Exploring a minibinder's interface with a bacterial histidine phosphatase family protein

The target is a bacterial protein of the histidine phosphatase family, and the binder has 73 residues. All structures and effects on binding described here come from computer prediction, with no laboratory measurement behind them.

Target sequence: MLNKEELIKRMQQGGLIFYFRHASTEKDYADQTKADVNDGSTQRVLSEKGWHEAVQIGKAIRYYNIPVGDVMSSDYFRAWQTAWLAFGKYEKNSDFNFLPFENYTENQIDEMKLRVTPYLCRKPLKNKNNIIVAHDDPFEAATGIYPKPQGVCYVIKPINNKSFQILGRIGPKEW

Starting design: MITKKELLEKILEKAHAEYKKKMESGEITFKPKDIKVMDKFIEQLIANGKDDEEELEKMYKMFINAFAERDKN

Co-folded model of the target and the binder:
Amino acid sequence: MLNKEELIKRMQQGGLIFYFRHASTEKDYADQTKADVNDGSTQRVLSEKGWHEAVQIGKAIRYYNIPVGDVMSSDYFRAWQTAWLAFGKYEKNSDFNFLPFENYTENQIDEMKLRVTPYLCRKPLKNKNNIIVAHDDPFEAATGIYPKPQGVCYVIKPINNKSFQILGRIGPKEW
Amino acid sequence: MITKKELLEKILEKAHAEYKKKMESGEITFKPKDIKVMDKFIEQLIANGKDDEEELEKMYKMFINAFAERDKN
């Protein structure tokens, strides 16, 4: 797809969607299937590395004068915390939550895809870029792409109400 | 020996003082949500076992400095 310099120029023009996988977390058990979105003690914690990644993402966006519109996150602490550290705002939206299962049925994958896809197809307002901070599984369900590493940004162009184009990606260390 | 509740109260008090100091100096423009978001960060860290006051201080200072960078533009 586009290289970094071409991608940044397109992002500066607005009209795109940025889907971030939340920044790096501490190494913890995989007990997210029992996580409570309202209780941070049940969830994985952003690491110090993740804090630096989120702050650096925000600095880069401001440095490049990339216009920021709506910033949305999943309900999970690591997602809205990444959004807050990077952009100083967020609106929680449960459509970006992963389904709390270790292994997904085809119907569960389809459900995550149906929840996320409309936001990837929605044009931002006033030549701004809309930002989503969320998780690997909903993105993979919608796109077929596993987003790695944590903190990666996928840059998406909405085409129409049912389709989108992935223009490229920027890893957390690539800004 | 300090309980998690006592540690939380101590760290929140220090973090709020640092935020206020930055606000009064003009480095941060007050936003109503800043304190609530910072409190939830600190609460989560302590609930997940962070108990070193110096490390917690470094972490809330990093968080507060991110607000200052946001407002610097």
């Amino acid at each position: 797809m586009l290289n970094k310099e071409e991608l940044i120029k397109r992002m500066q023009q607005g009209g795109l969607i940025f889907y971030f996988r939340h920044a790096s977390t501490e190494k913890d058990y995989a007990d997210q299937t029992k996580a409570d979105v309202n209780d941070g003690s049940t969830q994985r914690v952003l690491s110090e590395k993740g804090w630096h990644e989120a702050v650096q993402i925000g600095k880069a966006i401001r440095y490049y004068n990339i216009p920021v519109g709506d910033v949305m996150s999943s309900d999970y602490f690591r997602a809205w915390q990444t959004a807050w550290l990077a952009f100083g705002k967020y609106e929680k939206n449960s459509d970006f939550n992963f389904l709390p299962f270790e292994n997904y049925t085809e119907n569960q994958i389809d459900e995550m895809k149906l929840r996320v896809t409309p936001y990837l197809c929605r044009k931002p307002l006033k030549n701004k870029n809309n930002i989503i901070v969320a998780h690997d599984d909903p993105f993979e369900a919608a796109t077929g792409i596993y987003p790695k590493p944590q903190g990666v940004c996928y840059v998406i162009k909405p085409i129409n109400n049912k389709s989108f184009q992935i223009l490229g990606r920027i890893g957390p260390k690539e800004w | 020996m300090i309980t998690k509740k006592e540690l939380l109260e101590k760290i929140l008090e220090k973090a709020h003082a640092e935020y206020k100091k930055k606000m009064e100096s003009g480095e941060i423009t007050f936003k109503p949500k800043d304190i609530k978001v910072m409190d939830k960060f600190i609460e989560q860290l302590i609930a997940n076992g962070k108990d070193d006051e110096e490390e917690l201080e470094k972490m809330y200072k990093m968080f507060i400095n991110a607000f200052a960078e946001r407002d610097k533009n």

The binder meets the target with its second and third helices. Its V37, K40, F41, L45, M59, M62, F63 and F67 cover a largely hydrophobic patch formed by target W51, W80, W84 and L85. Binder Q44, A47 and N48 lie along the target's G40 to V45 stretch, and binder E69 rests against target K59. Each mutant is made from, and compared with, the best design so far, called the incumbent.

Problem: What do D34M and Q44L, both in the binder's second helix, do together?

Solution: The modelled interaction gets much weaker, and no reliable pose emerges. Binder D34 only grazes target W84, but Q44 hydrogen bonds to target Q81 and the G40 backbone while packing against V45 and F77. Leucine cannot make those bonds, a plausible cause, though two residues change at once.

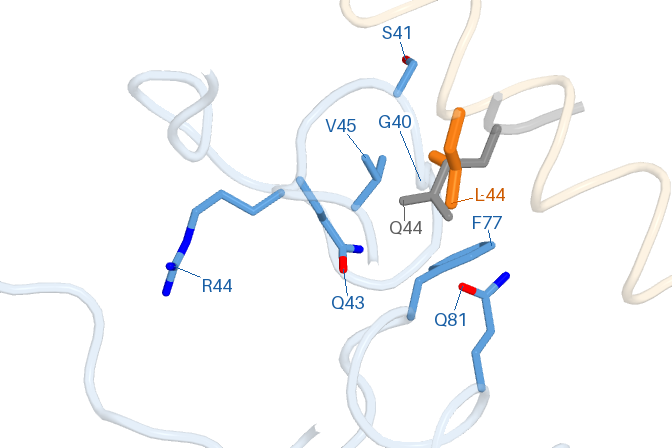
Q44L beside target G40, V45, F77 and Q81, with the old side chain gray, the new one orange and target residues blue. Dashes in these pictures mark polar contacts in a single prediction; the discussion ignores those that don't recur across predictions.

Problem: How does Q44I fare alone?

Solution: It is predicted to diminish binding sharply, leaving no dependable pose. This isolates position 44, and suggests that hydrophobic packing cannot substitute for the glutamine's hydrogen bonds.

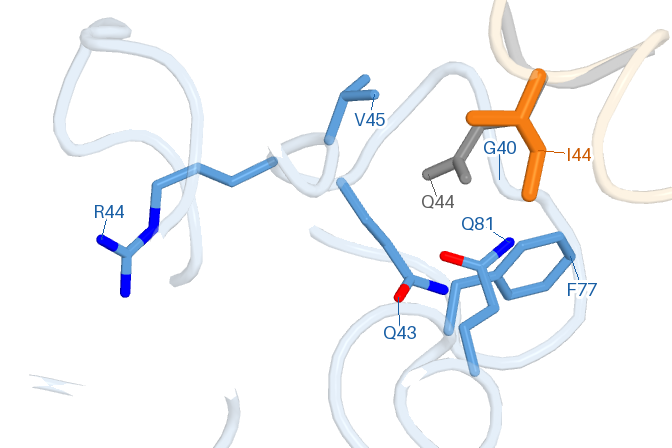
Q44I, overlaid on the earlier pose, near target G40, F77 and Q81.

Problem: What about Q44F, with F67L in the third helix?

Solution: The modelled interaction weakens, and the binder's placement is uncertain. Phenylalanine has no amide to offer target Q81, and leucine shrinks a side chain that leans on target W84. Either could contribute.

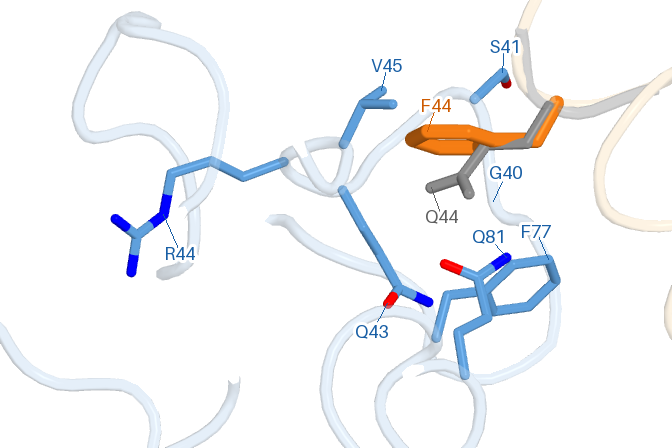
Q44F, overlaid on the earlier pose, near target V45, F77 and Q81.

Problem: What happens with N48R, at the end of the second helix?

Solution: The modelled interaction gets stronger, and this mutant becomes the incumbent. Asparagine only packs against target V45. Arginine keeps that contact, adds target S41, and hydrogen bonds to the backbone of S41 and Q43, so its reach and hydrogen bond donors probably explain the gain. Elsewhere, binder Q44 adds a bond to the target R44 backbone and E69 forms a salt bridge with target K59, while L45 loses touch with target W51.

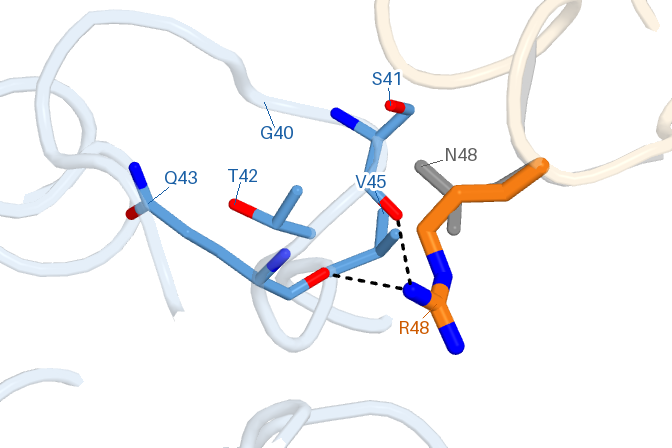
N48R beside target S41, Q43 and V45.

Problem: What follows from A66K in the third helix and N73D in the tail?

Solution: Predicted binding falls steeply, with no convincing pose. Binder A66 just brushes target V55 and L85, and N73 brushes target R62. A long, charged lysine may fit poorly beside those hydrophobic residues, but the replacements are not separated.

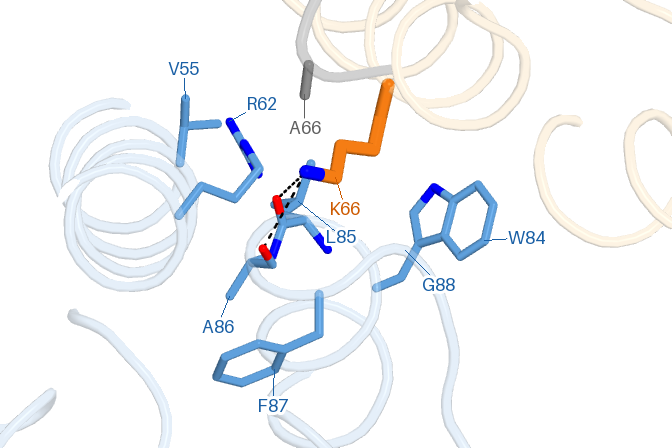
A66K near target V55 and L85.

Problem: And if N73D comes with R48Q?

Solution: This pair also makes the modelled interaction much weaker, without a settled pose. Glutamine may be too short to reproduce the arginine's bonds to the target S41 and Q43 backbone. However, N73D appears in both this mutant and the previous one and could be responsible too.

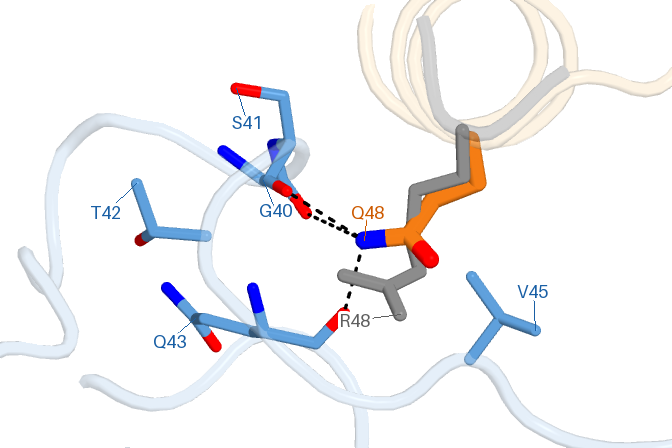
R48Q beside target S41, Q43 and V45.

Problem: How do K33Y in the second helix and E69K in the third behave?

Solution: They are predicted to diminish binding greatly, and no trustworthy pose results. Binder K33 lies against target W84 and Y90, while E69 pairs with target K59 near R62. Putting lysine beside those two positive residues probably causes repulsion, although the tyrosine may also matter.

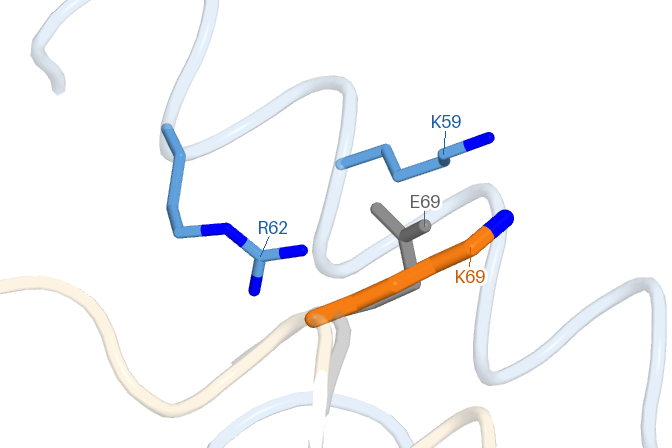
E69K facing target K59 and R62.

Problem: What does reversing two tail charges, D71K and K72E, do?

Solution: The modelled interaction is essentially unchanged, so the incumbent stays. Neither position holds a steady target contact before or after, which likely explains the tolerance. Binder F63 and R70 pick up contacts without evident benefit.

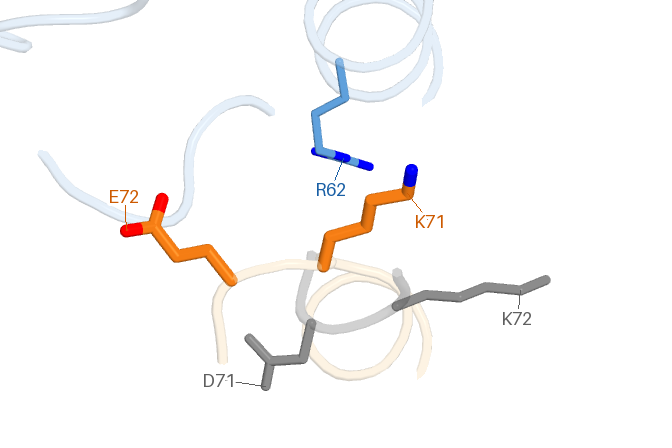
D71K and K72E, shown with target R62.

Problem: What comes of K33R with R70Y, at the end of the third helix?

Solution: Predicted binding holds about level, and neither replacement is kept. Binder R33 trades packing on target W84 and Y90 for a hydrogen bond to the Y90 backbone. Where R70 only skims the surface, tyrosine packs against target R62, A86, F87 and G88 and bonds to the L85 and A86 backbone. Added contacts need not improve a design.

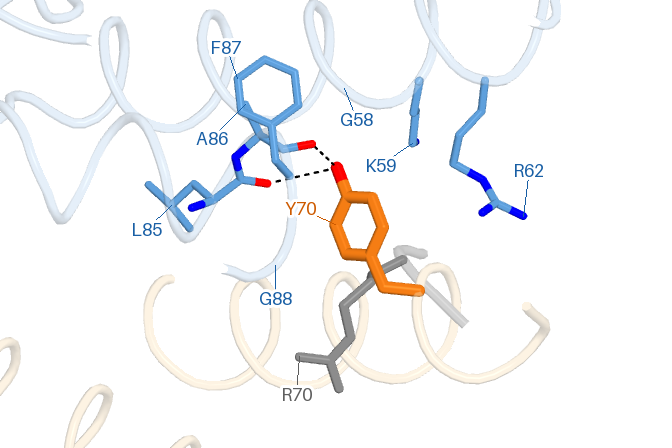
R70Y beside target R62 and L85 through G88.

Problem: What is the effect of Q44T in the second helix?

Solution: The modelled interaction becomes far weaker, with no reliable placement. Threonine is polar, but probably too short to link target Q81 with the G40 and R44 backbone as glutamine does.

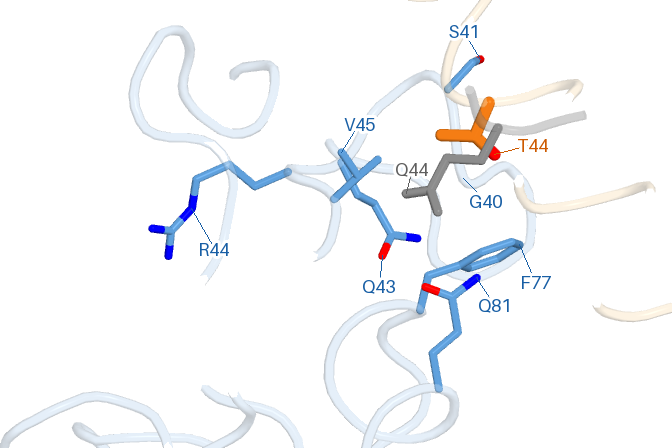
Q44T near target G40, R44 and Q81.

Problem: What if K33R is paired with R70G?

Solution: This combination is predicted to diminish binding. Binder R33 again bonds to the target Y90 backbone, and also packs on that residue, while G70 hardly reaches target R62, F87 and G88. Since K33R with tyrosine at 70 is neutral, glycine is the likely culprit, perhaps because it removes the side chain and loosens the helix end.

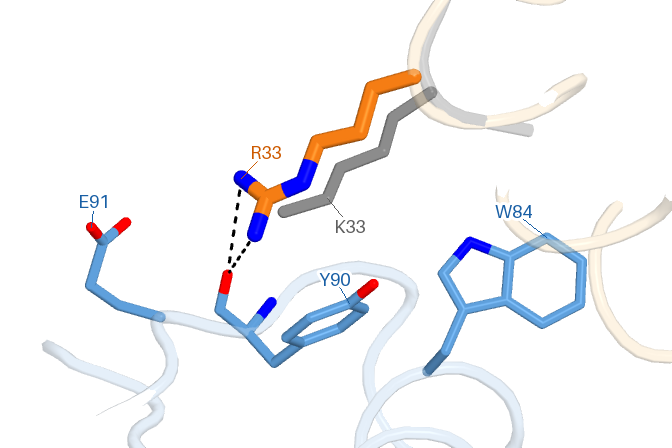
K33R near target W84 and Y90.

Problem: How do D34N and Q44G play out in the second helix?

Solution: The modelled interaction weakens drastically, and the pose is unresolved. In the incumbent, binder D34 hydrogen bonds to target W84, which asparagine might alter. Glycine removes the whole side chain at 44, and the single replacements there suggest this could suffice.

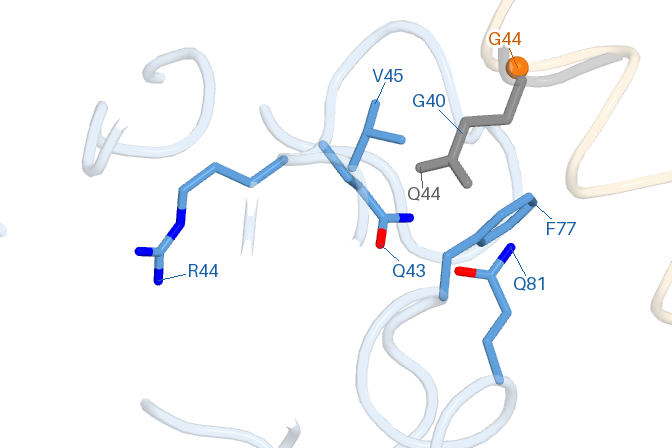
Q44G, overlaid on the earlier pose, near target G40, R44 and Q81.

Problem: What about D34F in the second helix with F63Y in the third?

Solution: Predicted binding declines. Binder F34 packs on target W84 in place of the hydrogen bond, and Y63 packs on W84 where F63 touched target L85. Binder R70 also gains a bond to the L85 backbone but comes close to the like-charged target R62. The lost bond, a hydroxyl in a hydrophobic patch or that repulsion could each contribute.

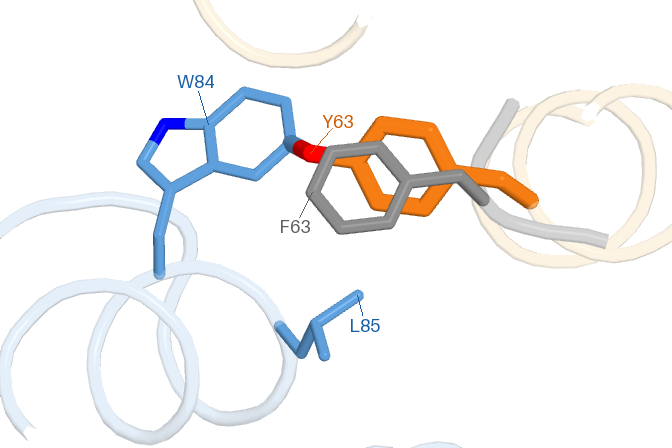
F63Y beside target W84 and L85.

Problem: How does Q44E, which preserves the side chain's shape, compare?

Solution: It is predicted to diminish binding severely, yielding no credible pose. Glutamate carries a negative charge and cannot donate hydrogen bonds to the target G40 and R44 backbone. The site seems to need the amide itself.

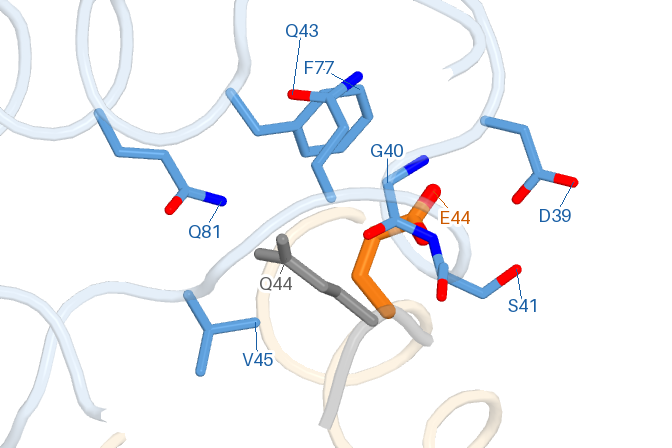
Q44E near target G40, F77 and Q81.

Problem: What does R48F do at the end of the second helix?

Solution: The modelled interaction gets much weaker. The ring packs against target E26 and V45 but gives up the backbone bonds to S41 and Q43, and binder K33 slips off target W84. Bulk apparently cannot replace arginine's polar tip.

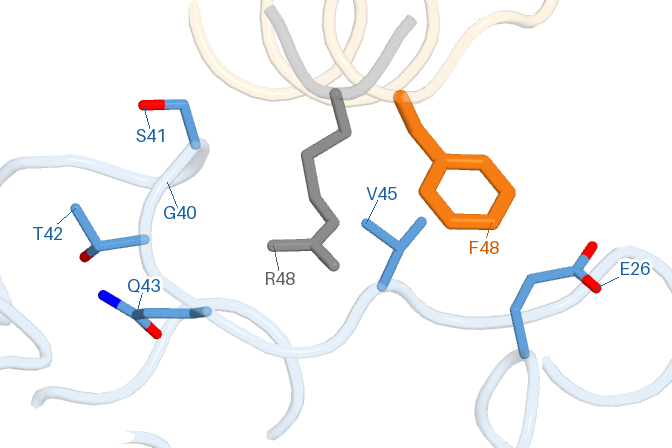
R48F near target E26, S41 and V45.

Problem: And R48L, with K31M in the loop before that helix?

Solution: Binding is predicted to weaken. Leucine retains the packing on target S41 and V45 but not the hydrogen bonds, again pointing to their value. Binder K31 only grazes target G88 and M31 makes no lasting contact, though an effect there cannot be excluded.

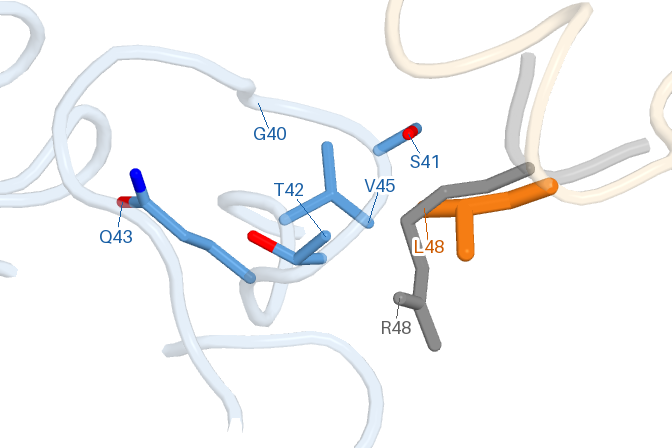
R48L beside target S41, Q43 and V45.

Problem: What do K58R and E69D, both in the third helix, bring?

Solution: The pair is predicted to boost binding greatly and becomes the incumbent. Binder R58 keeps the salt bridge to target E48 and adds packing against it. D69 still touches target K59 but makes its salt bridge with R62. Meanwhile binder F41 gains target W80 and L85, L45 regains W51, and K33 leaves W84. With charges preserved, the new shapes may seat the helices better, though neither replacement can be credited alone.

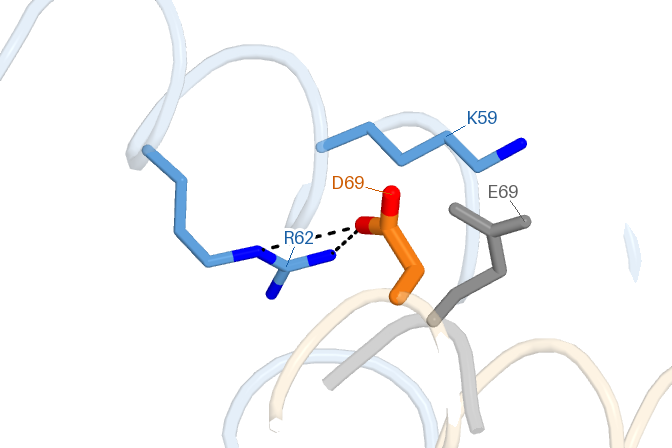
E69D facing target K59 and R62.

Problem: What happens with M59R and F63L in the middle of the third helix?

Solution: The modelled interaction gets stronger, and both replacements carry forward. Binder R59 packs on target E48 and W51, as methionine does, and L63 keeps phenylalanine's contacts with W51 and W84. Binder D69 trades packing on target K59 for a salt bridge, while F41 loses target W80 and L45 loses V45. A positive charge near target E48 may help, but the contacts do not clearly explain the gain.

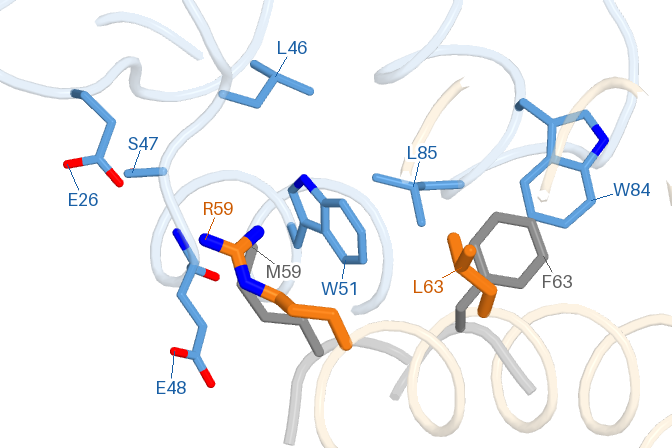
M59R and F63L near target E48, W51 and W84.

The best design overall carries N48R, K58R, M59R, F63L and E69D. It has a confidently modelled interface and is predicted to bind far more strongly than the start.

Final design: MITKKELLEKILEKAHAEYKKKMESGEITFKPKDIKVMDKFIEQLIARGKDDEEELERRYKMLINAFADRDKN

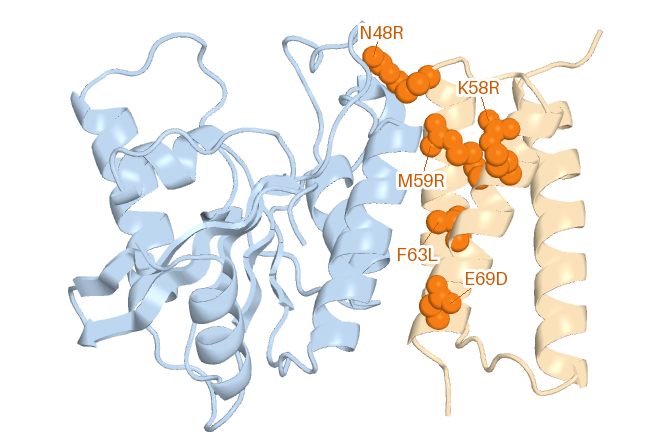
The final complex, target pale blue and binder pale orange, with changed side chains as orange spheres.

For this target, the predictions favor hydrophobic side chains at binder positions 37, 38, 41, 45, 62, 63 and 67, covering target W51, W84 and L85, with precise polar contacts around them. Position 44 wants glutamine, linking target Q81 to the G40 and R44 backbone, and position 48 wants arginine, reaching the target S41 backbone. The best combinations put arginines at 58 and 59 beside target E48, and aspartate at 69 facing target K59 and R62. Tail positions 71 and 72 appear tolerant.

The predictions argue against replacing Q44, putting hydrophobic residues at 48, or using glycine at 70. Lysine at 66 or 69, aspartate at 73, and the pairing of phenylalanine at 34 with tyrosine at 63 also look unfavorable, though that evidence comes only from double mutants.